# Editing a minibinder against a DUF4326 protein

The starting design is an 89-residue minibinder that lays its β-strands across a helical face of the target, a DUF4326 domain-containing protein.

Target: MTKPVRLRLSRRAGFDLQAHSRQVNGLEAVNVARPGVWGNPFIVGKDGDRAYCVDLYKALLAGMIPLGKSVRHGELLAARLRVIAGIDRLRGKNLACWCALDGKPCHAEVLLDIANRPICEEVES

Starting binder: MKEYKKIYDGEEILIVVPDNIAVGQHDFEIEIDGKKKIVPAVFKFDIKTGKLFMVQNKEKIMKNMSKKEIKKNLKYIRKLFEKFVKEQQ

Folding the sequences together gives this model.
Amino acid sequence: MTKPVRLRLSRRAGFDLQAHSRQVNGLEAVNVARPGVWGNPFIVGKDGDRAYCVDLYKALLAGMIPLGKSVRHGELLAARLRVIAGIDRLRGKNLACWCALDGKPCHAEVLLDIANRPICEEVES
Amino acid sequence: MKEYKKIYDGEEILIVVPDNIAVGQHDFEIEIDGKKKIVPAVFKFDIKTGKLFMVQNKEKIMKNMSKKEIKKNLKYIRKLFEKFVKEQQ
């Protein structure tokens, strides 16, 4: 029943993500920052500003980027499929990244939304 | 550990262990307002149960294809996943 939230990572000595997450709302946490499966493959400063890179990530995960025309098609398809394959493991968990908790776009917010959508039904074949 | 493999028709399947989930993309050609469009769908296949899930663009595809065509495509997609899984064992 507890609503999962976005958390901010800290470099402070002694920071324990799981302890912090449990103190916030009792839920486990997952670190979704780079590097790793959950990291945004679009890099701020290289692929655009922060808001644009988050929009690209949202579009990528929604299947709205035509990958066949991109020089990065193999990389981006793999990133999309890895997220989709594992997204159920993020359900009901707090998601942590380095972004400030200031209401500005964050890729962890994209993942948080997708992970907690209603469960997809099996397609009959 | 994840493995990335291309299969026939340009579909790519990524096996995610230990979740026993295979994931792949299949591009559907549908017609909307007289124009043909390629709509990518992503599927998850549960290796243990044999269940198949369409996780992207399901509504768009279901709305713009006949039930007969959908059933034919799903049977084909399931066979591709089953073949891929068999080859990994």

Binder L14, V16, V23 and V42 cover a nonpolar patch formed by target L81, I84 and A85, with polar contacts around the rim. The binder's fifth strand runs alongside the target's tail, where binder L52 makes a backbone hydrogen bond with target V123.

All structures here are computed, and each edit's effect is inferred from those predictions rather than measured. Every variant is built on the baseline, the best design so far.

## F53L/I70F

Binder F53 rests against target E121 and E122, while I70, in the second helix, has no steady target contact. The variant is predicted to associate far more readily than the starting design, and becomes the baseline. L53 only grazes target C120 and E121, and F70 stays off the interface. These contacts don't explain the gain, and neither edit can take sole credit.

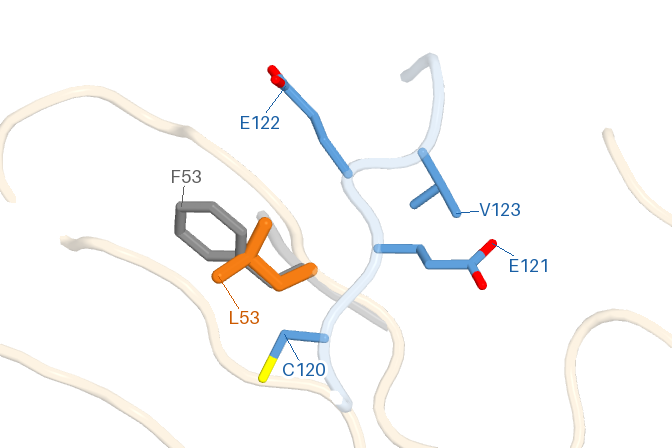
F53L beside target C120 to V123, with the old side chain gray, the new one orange and target residues blue. In every panel, a dashed line is a polar contact in that particular model; a bond that most other predictions lack is treated as absent in the text.

## Q25E/L53F

Binder Q25 touches target L77 and hydrogen-bonds to R80; L53 skims the tail. Together, the edits severely impair predicted binding, leaving no reliable pose. Glutamate might seem a natural partner for arginine, but a charge beside leucine could be costly.

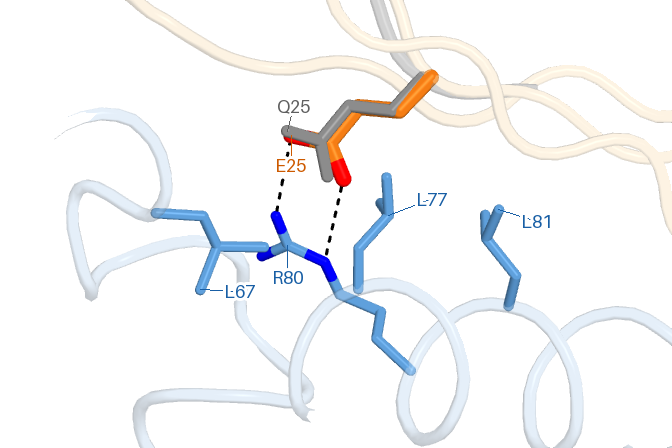
Q25E near target L77, R80 and L81.

## M54I

Binder M54 brushes target C120 and V123. The variant is predicted to bind less tightly than the baseline. I54 keeps only a faint contact with C120, so the shorter, branched side chain may fit the tail less well in this background.

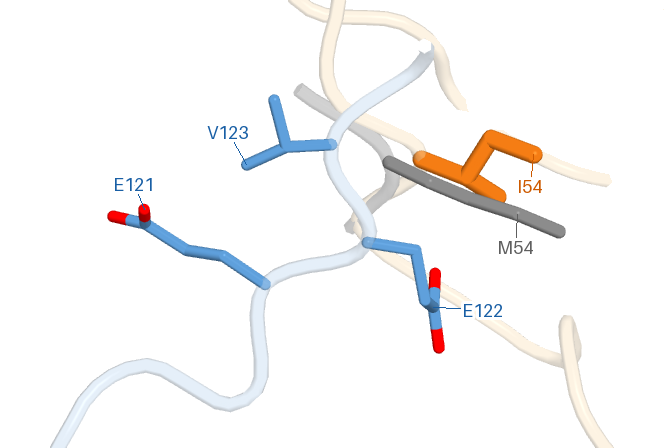
M54I beside target E121, E122 and V123.

## G24L/Q56E

Binder G24 lies just within reach of target L81, and Q56 sits against target A62. This variant is modelled as much the weaker binder. Its placement is too uncertain to separate the effect of added bulk from that of added charge.

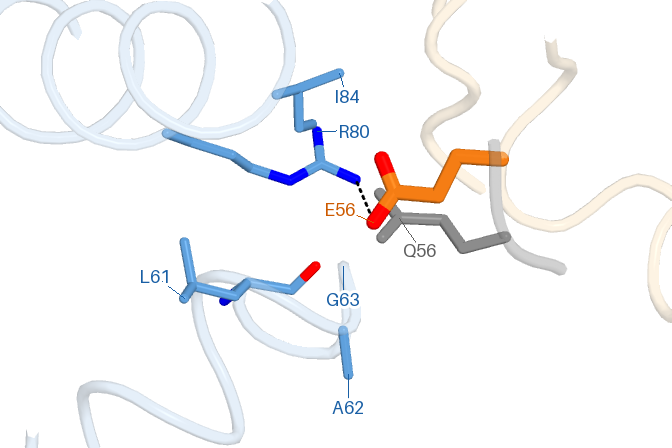
Q56E near target L61, A62, G63 and R80.

## V23Y/K44Y/R78L

Binder V23 covers target L81 and A85. K44 lies along target I84, hydrogen-bonds to its backbone and forms a salt bridge with D88. Binder R78 makes no steady contact. The variant is expected to bind far more loosely and has no dependable pose. Tyrosine cannot replace lysine's charge, and two new rings may crowd the helical face.

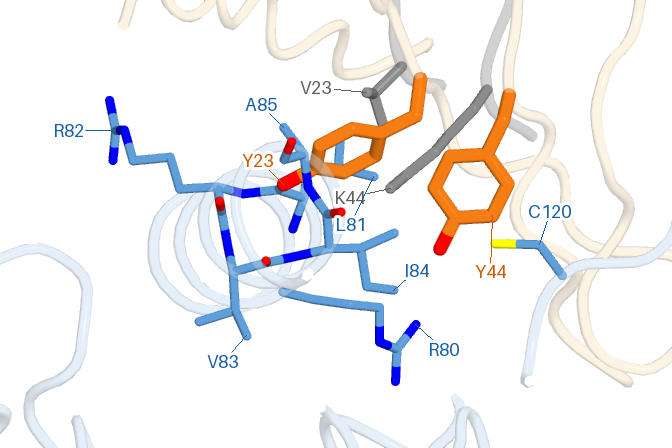
K44Y and V23Y, overlaid on the earlier pose, near target L81, I84 and A85.

## E3L/G24L/Q25N

Binder E3 forms a salt bridge with target R82, G24 grazes L81, and Q25 reaches L77 and R80. With these edits, predicted affinity falls sharply, and no pose is trustworthy. Leucine removes the charge facing R82, and asparagine may be too short to reach R80.

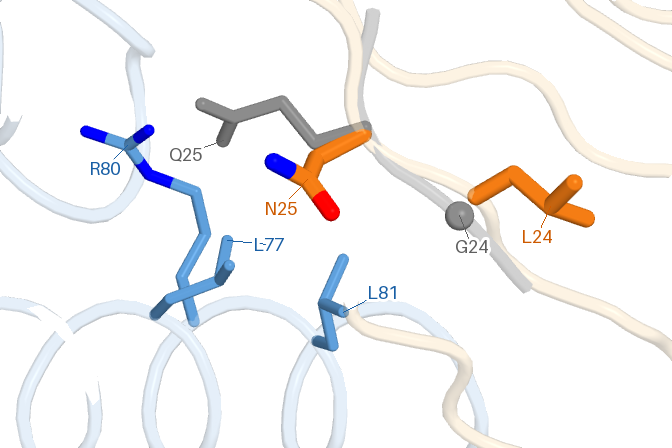
Q25N and G24L, overlaid on the earlier pose, near target L77, R80 and L81.

## M1L/E12D/D19E

Binder M1 brushes target R89, E12 lies against L77 and L81, and D19 pairs with R89. The variant is predicted to associate much less readily. E19 keeps the salt bridge, but L1 and D12 make no steady contact. Shortening E12 may uncover the target's leucines, though that edit is not isolated.

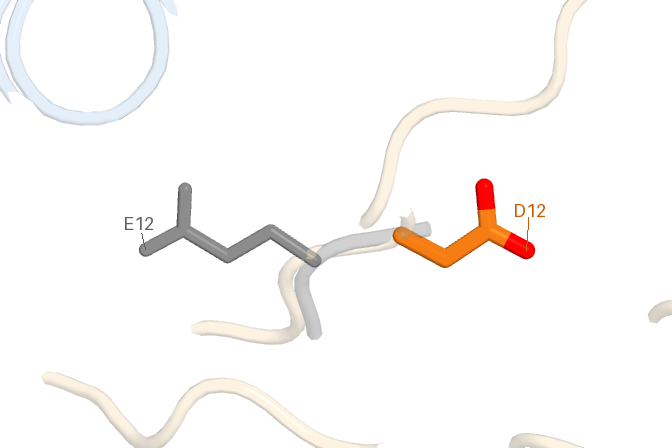
E12D, with the old binder overlaid on the new pose and no target residue close enough to draw.

## D19E/V23H

Binder D19 pairs with target R89, and V23 covers L81 and A85. These edits greatly weaken modelled binding. E19 loses the salt bridge this time, H23 keeps only A85, and binder K44 loses its hydrogen bond to target I84. A larger, polar ring probably suits this nonpolar patch poorly.

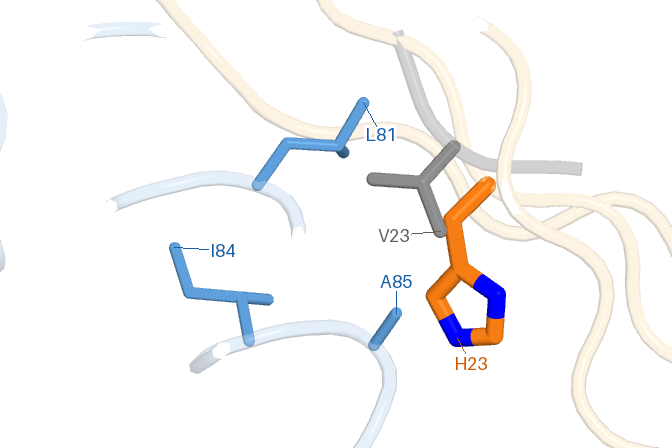
V23H beside target L81, I84 and A85.

## E3N/K44Q/L53F

Binder E3 and K44 form salt bridges with target R82 and D88 respectively, while L53 skims the tail. The variant is predicted to bind far less tightly, with no reliable pose. Neutralizing both charges is a plausible cause.

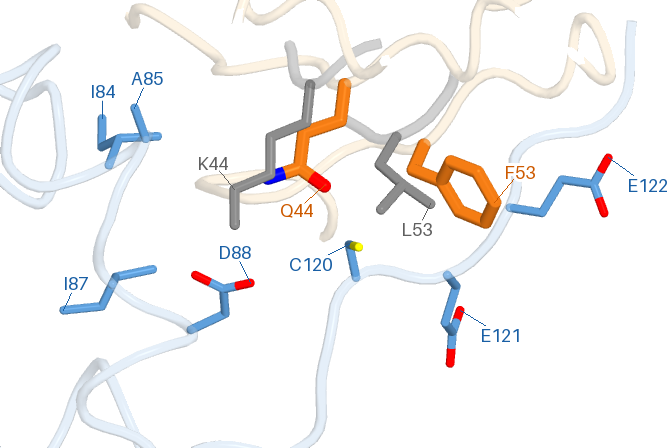
K44Q and L53F near target I84, D88 and C120 to E122.

## L53I/Q56K

Binder L53 lightly touches target C120 and E121, and Q56 meets A62. This is computed to be a much weaker binder, and its position on the target is unresolved. Lysine might be repelled by nearby target R80, but isoleucine's branching could also matter.

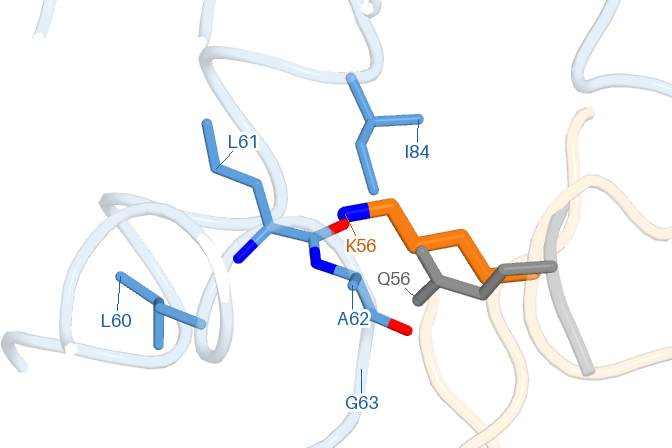
Q56K, overlaid on the earlier pose, near target L61, A62, G63 and I84.

## P18D

Binder P18, in the second strand, has no steady target contact. The variant is predicted to bind far more tightly and becomes the baseline. D18 settles against target A85 and takes over the R89 salt bridge from binder D19. Binder L14 gains target L77 and A78, although K44 loses its bridge to D88. Position 18 seems to offer an acid a better approach to R89, and removing proline may also relax the strand.

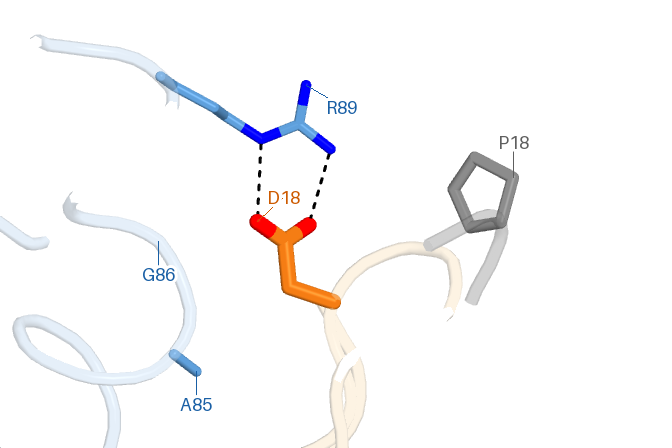
P18D near target A85, G86 and R89, with the old binder overlaid on the new pose.

## Q56E

Binder Q56 touches target A62 and hydrogen-bonds to the backbone of L61. With glutamate here, predicted affinity drops steeply. E56 gains a salt bridge with target R80 but gives up both earlier contacts, and binder V42 loses its contact with R80. Glutamine's amide can donate a hydrogen bond to a backbone carbonyl, which charged glutamate cannot, and the new bridge apparently doesn't compensate.

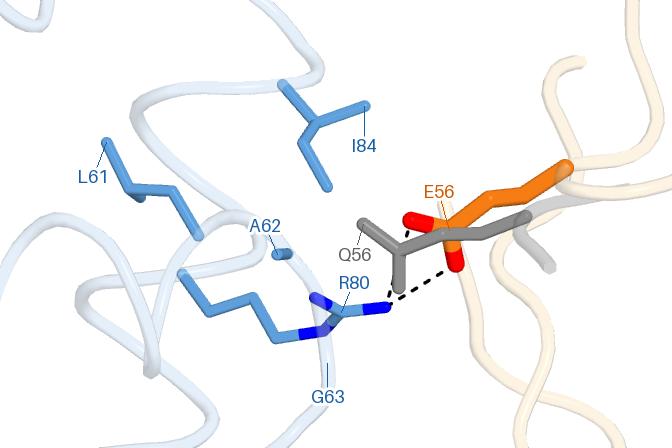
Q56E among target L61, A62, R80 and I84.

## G24L/L53F/M54I

All three binder positions make only glancing contacts: G24 with target L81, L53 with E121 and V123, and M54 with I84 and V123. The variant is predicted to associate more readily, and becomes the baseline.

L24 still only grazes L81, but F53 lies across target C120 to E122, and I54 meets V123 and forms a backbone hydrogen bond with E121. Binder V55 gains target I84 and C120, and the K44 bridge to D88 returns. Closer strand pairing with the tail is a likely explanation. M54I alone hurt an earlier baseline, so its effect appears to depend on context.

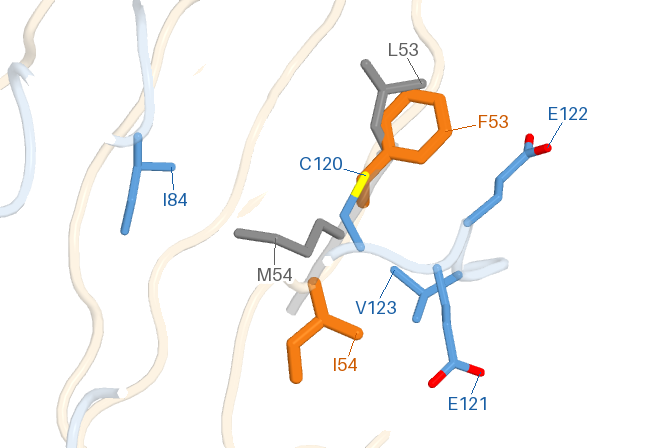
L53F and M54I beside target I84 and C120 to V123.

## D19W/V42M/K51Y

Binder D19 now only brushes target R89, V42 sits on R80, L81 and I84, and K51 lies against E122. These edits impair predicted binding. W19 spreads over target W38, A85, G86 and R89, and M42 adds A62, but Y51 nearly leaves E122. Binder L14 loses target L77 and A78, and V16 loses L81, suggesting that the added bulk shifts the sheet.

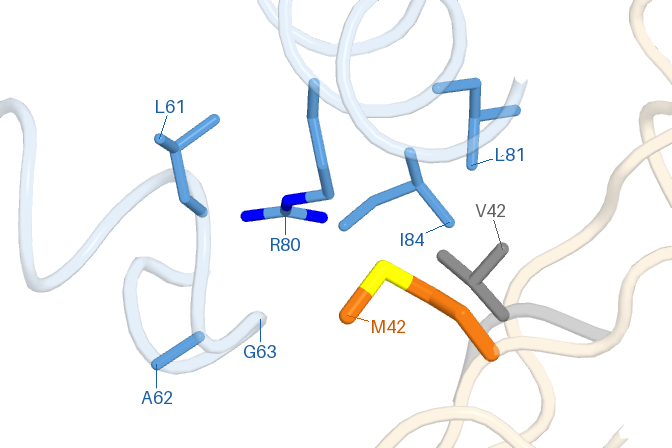
V42M among target A62, R80, L81 and I84.

## V23Y

Binder V23 still covers target L81 and A85. The variant is modelled to bind much less tightly. Y23 trades L81 for I84, while binder D18 loses target A85 and V42 loses R80. The ring seems too large for valine's place and may disturb its neighbours' fit.

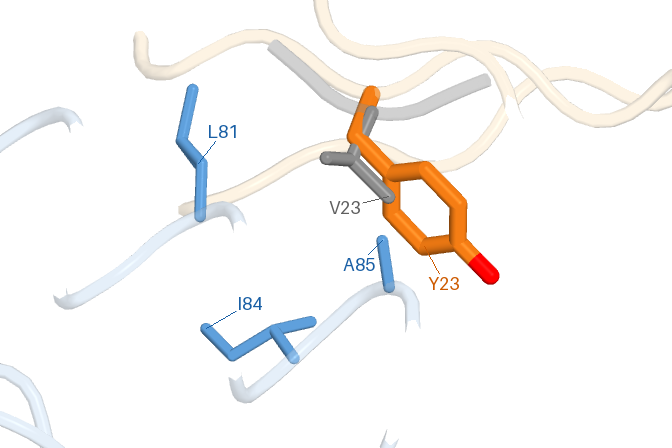
V23Y beside target L81, I84 and A85.

## L24F/K58R/L74Y

Binder L24 grazes target L81, K58 forms a salt bridge with E121, and L74 rests on V123 and S125. The variant is predicted to be the weaker binder. F24 adds nothing new, and R58 swaps the bridge for contact with V123. Y74 hydrogen-bonds to the V123 backbone and touches V123 to S125, while binder L52 loses its hold on V123. The new side chains may be competing with the strand pairing.

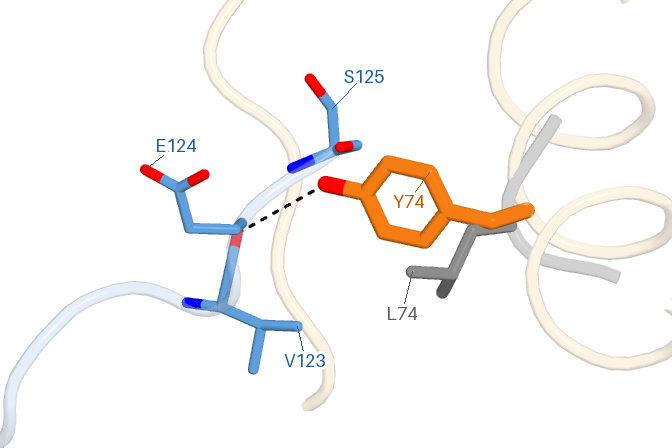
L74Y beside target V123, E124 and S125.

## D18L/V23L/P40Y

Binder D18 touches target A85 and pairs with R89, V23 covers L81 and A85, and P40 meets G63. The variant is expected to bind more loosely. L18 keeps both neighbours but cedes the salt bridge to binder D19. L23 trades L81 for I84, Y40 reaches target P66 instead of G63, and binder N57 loses its hydrogen bond to G63. Any of these could contribute, though leucine, like histidine and tyrosine, fails to keep valine's contact with L81.

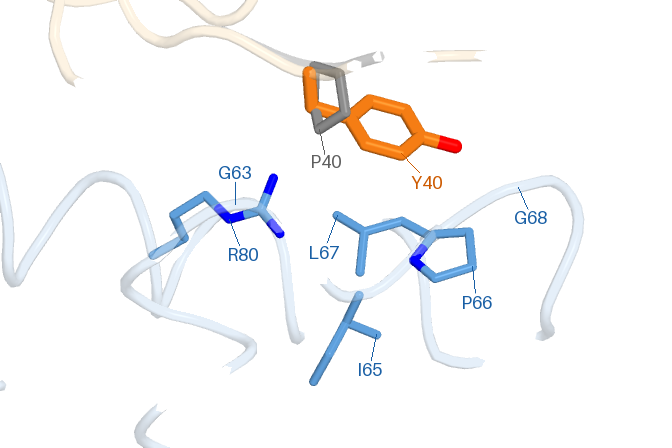
P40Y near target G63, I65 and P66.

## What this target wants

The best design carries P18D, G24L, M54I and I70F, with F53 restored. It is predicted to bind far better than the start, through a confidently modelled interface.

Final binder: MKEYKKIYDGEEILIVVDDNIAVLQHDFEIEIDGKKKIVPAVFKFDIKTGKLFIVQNKEKIMKNMSKKEFKKNLKYIRKLFEKFVKEQQ

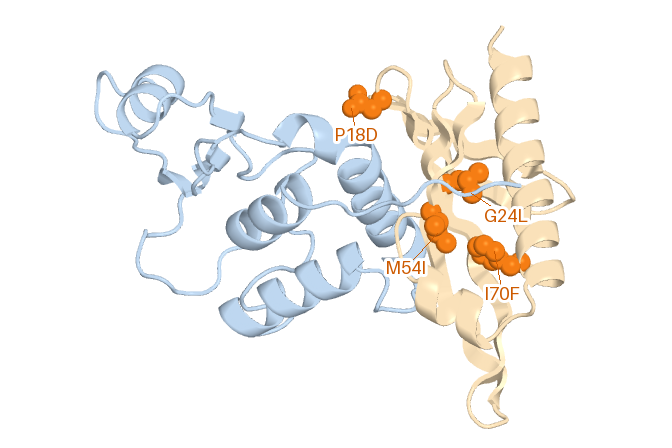
The final complex, with the target pale blue, the binder pale orange and side chains that differ from the start as orange spheres.

The predictions favor compact nonpolar side chains over target L81, I84 and A85, supplied by binder L14, V16, V23 and V42. Around them, they favor matched charges: binder E3 with target R82, D18 with R89, K44 with D88 and K58 with E121. The neutral amides of binder Q25 and Q56 suit target R80 and the L61 backbone. Along the tail, binder L52 and I54 pair with the target's backbone, supported by nonpolar F53, V55 and L74.

The predictions argue against enlarging binder position 23 or putting a charge at 56. Variants that neutralize the rim's salt bridges or add bulk near the strand pairing also fare worse, though that evidence comes from combined edits.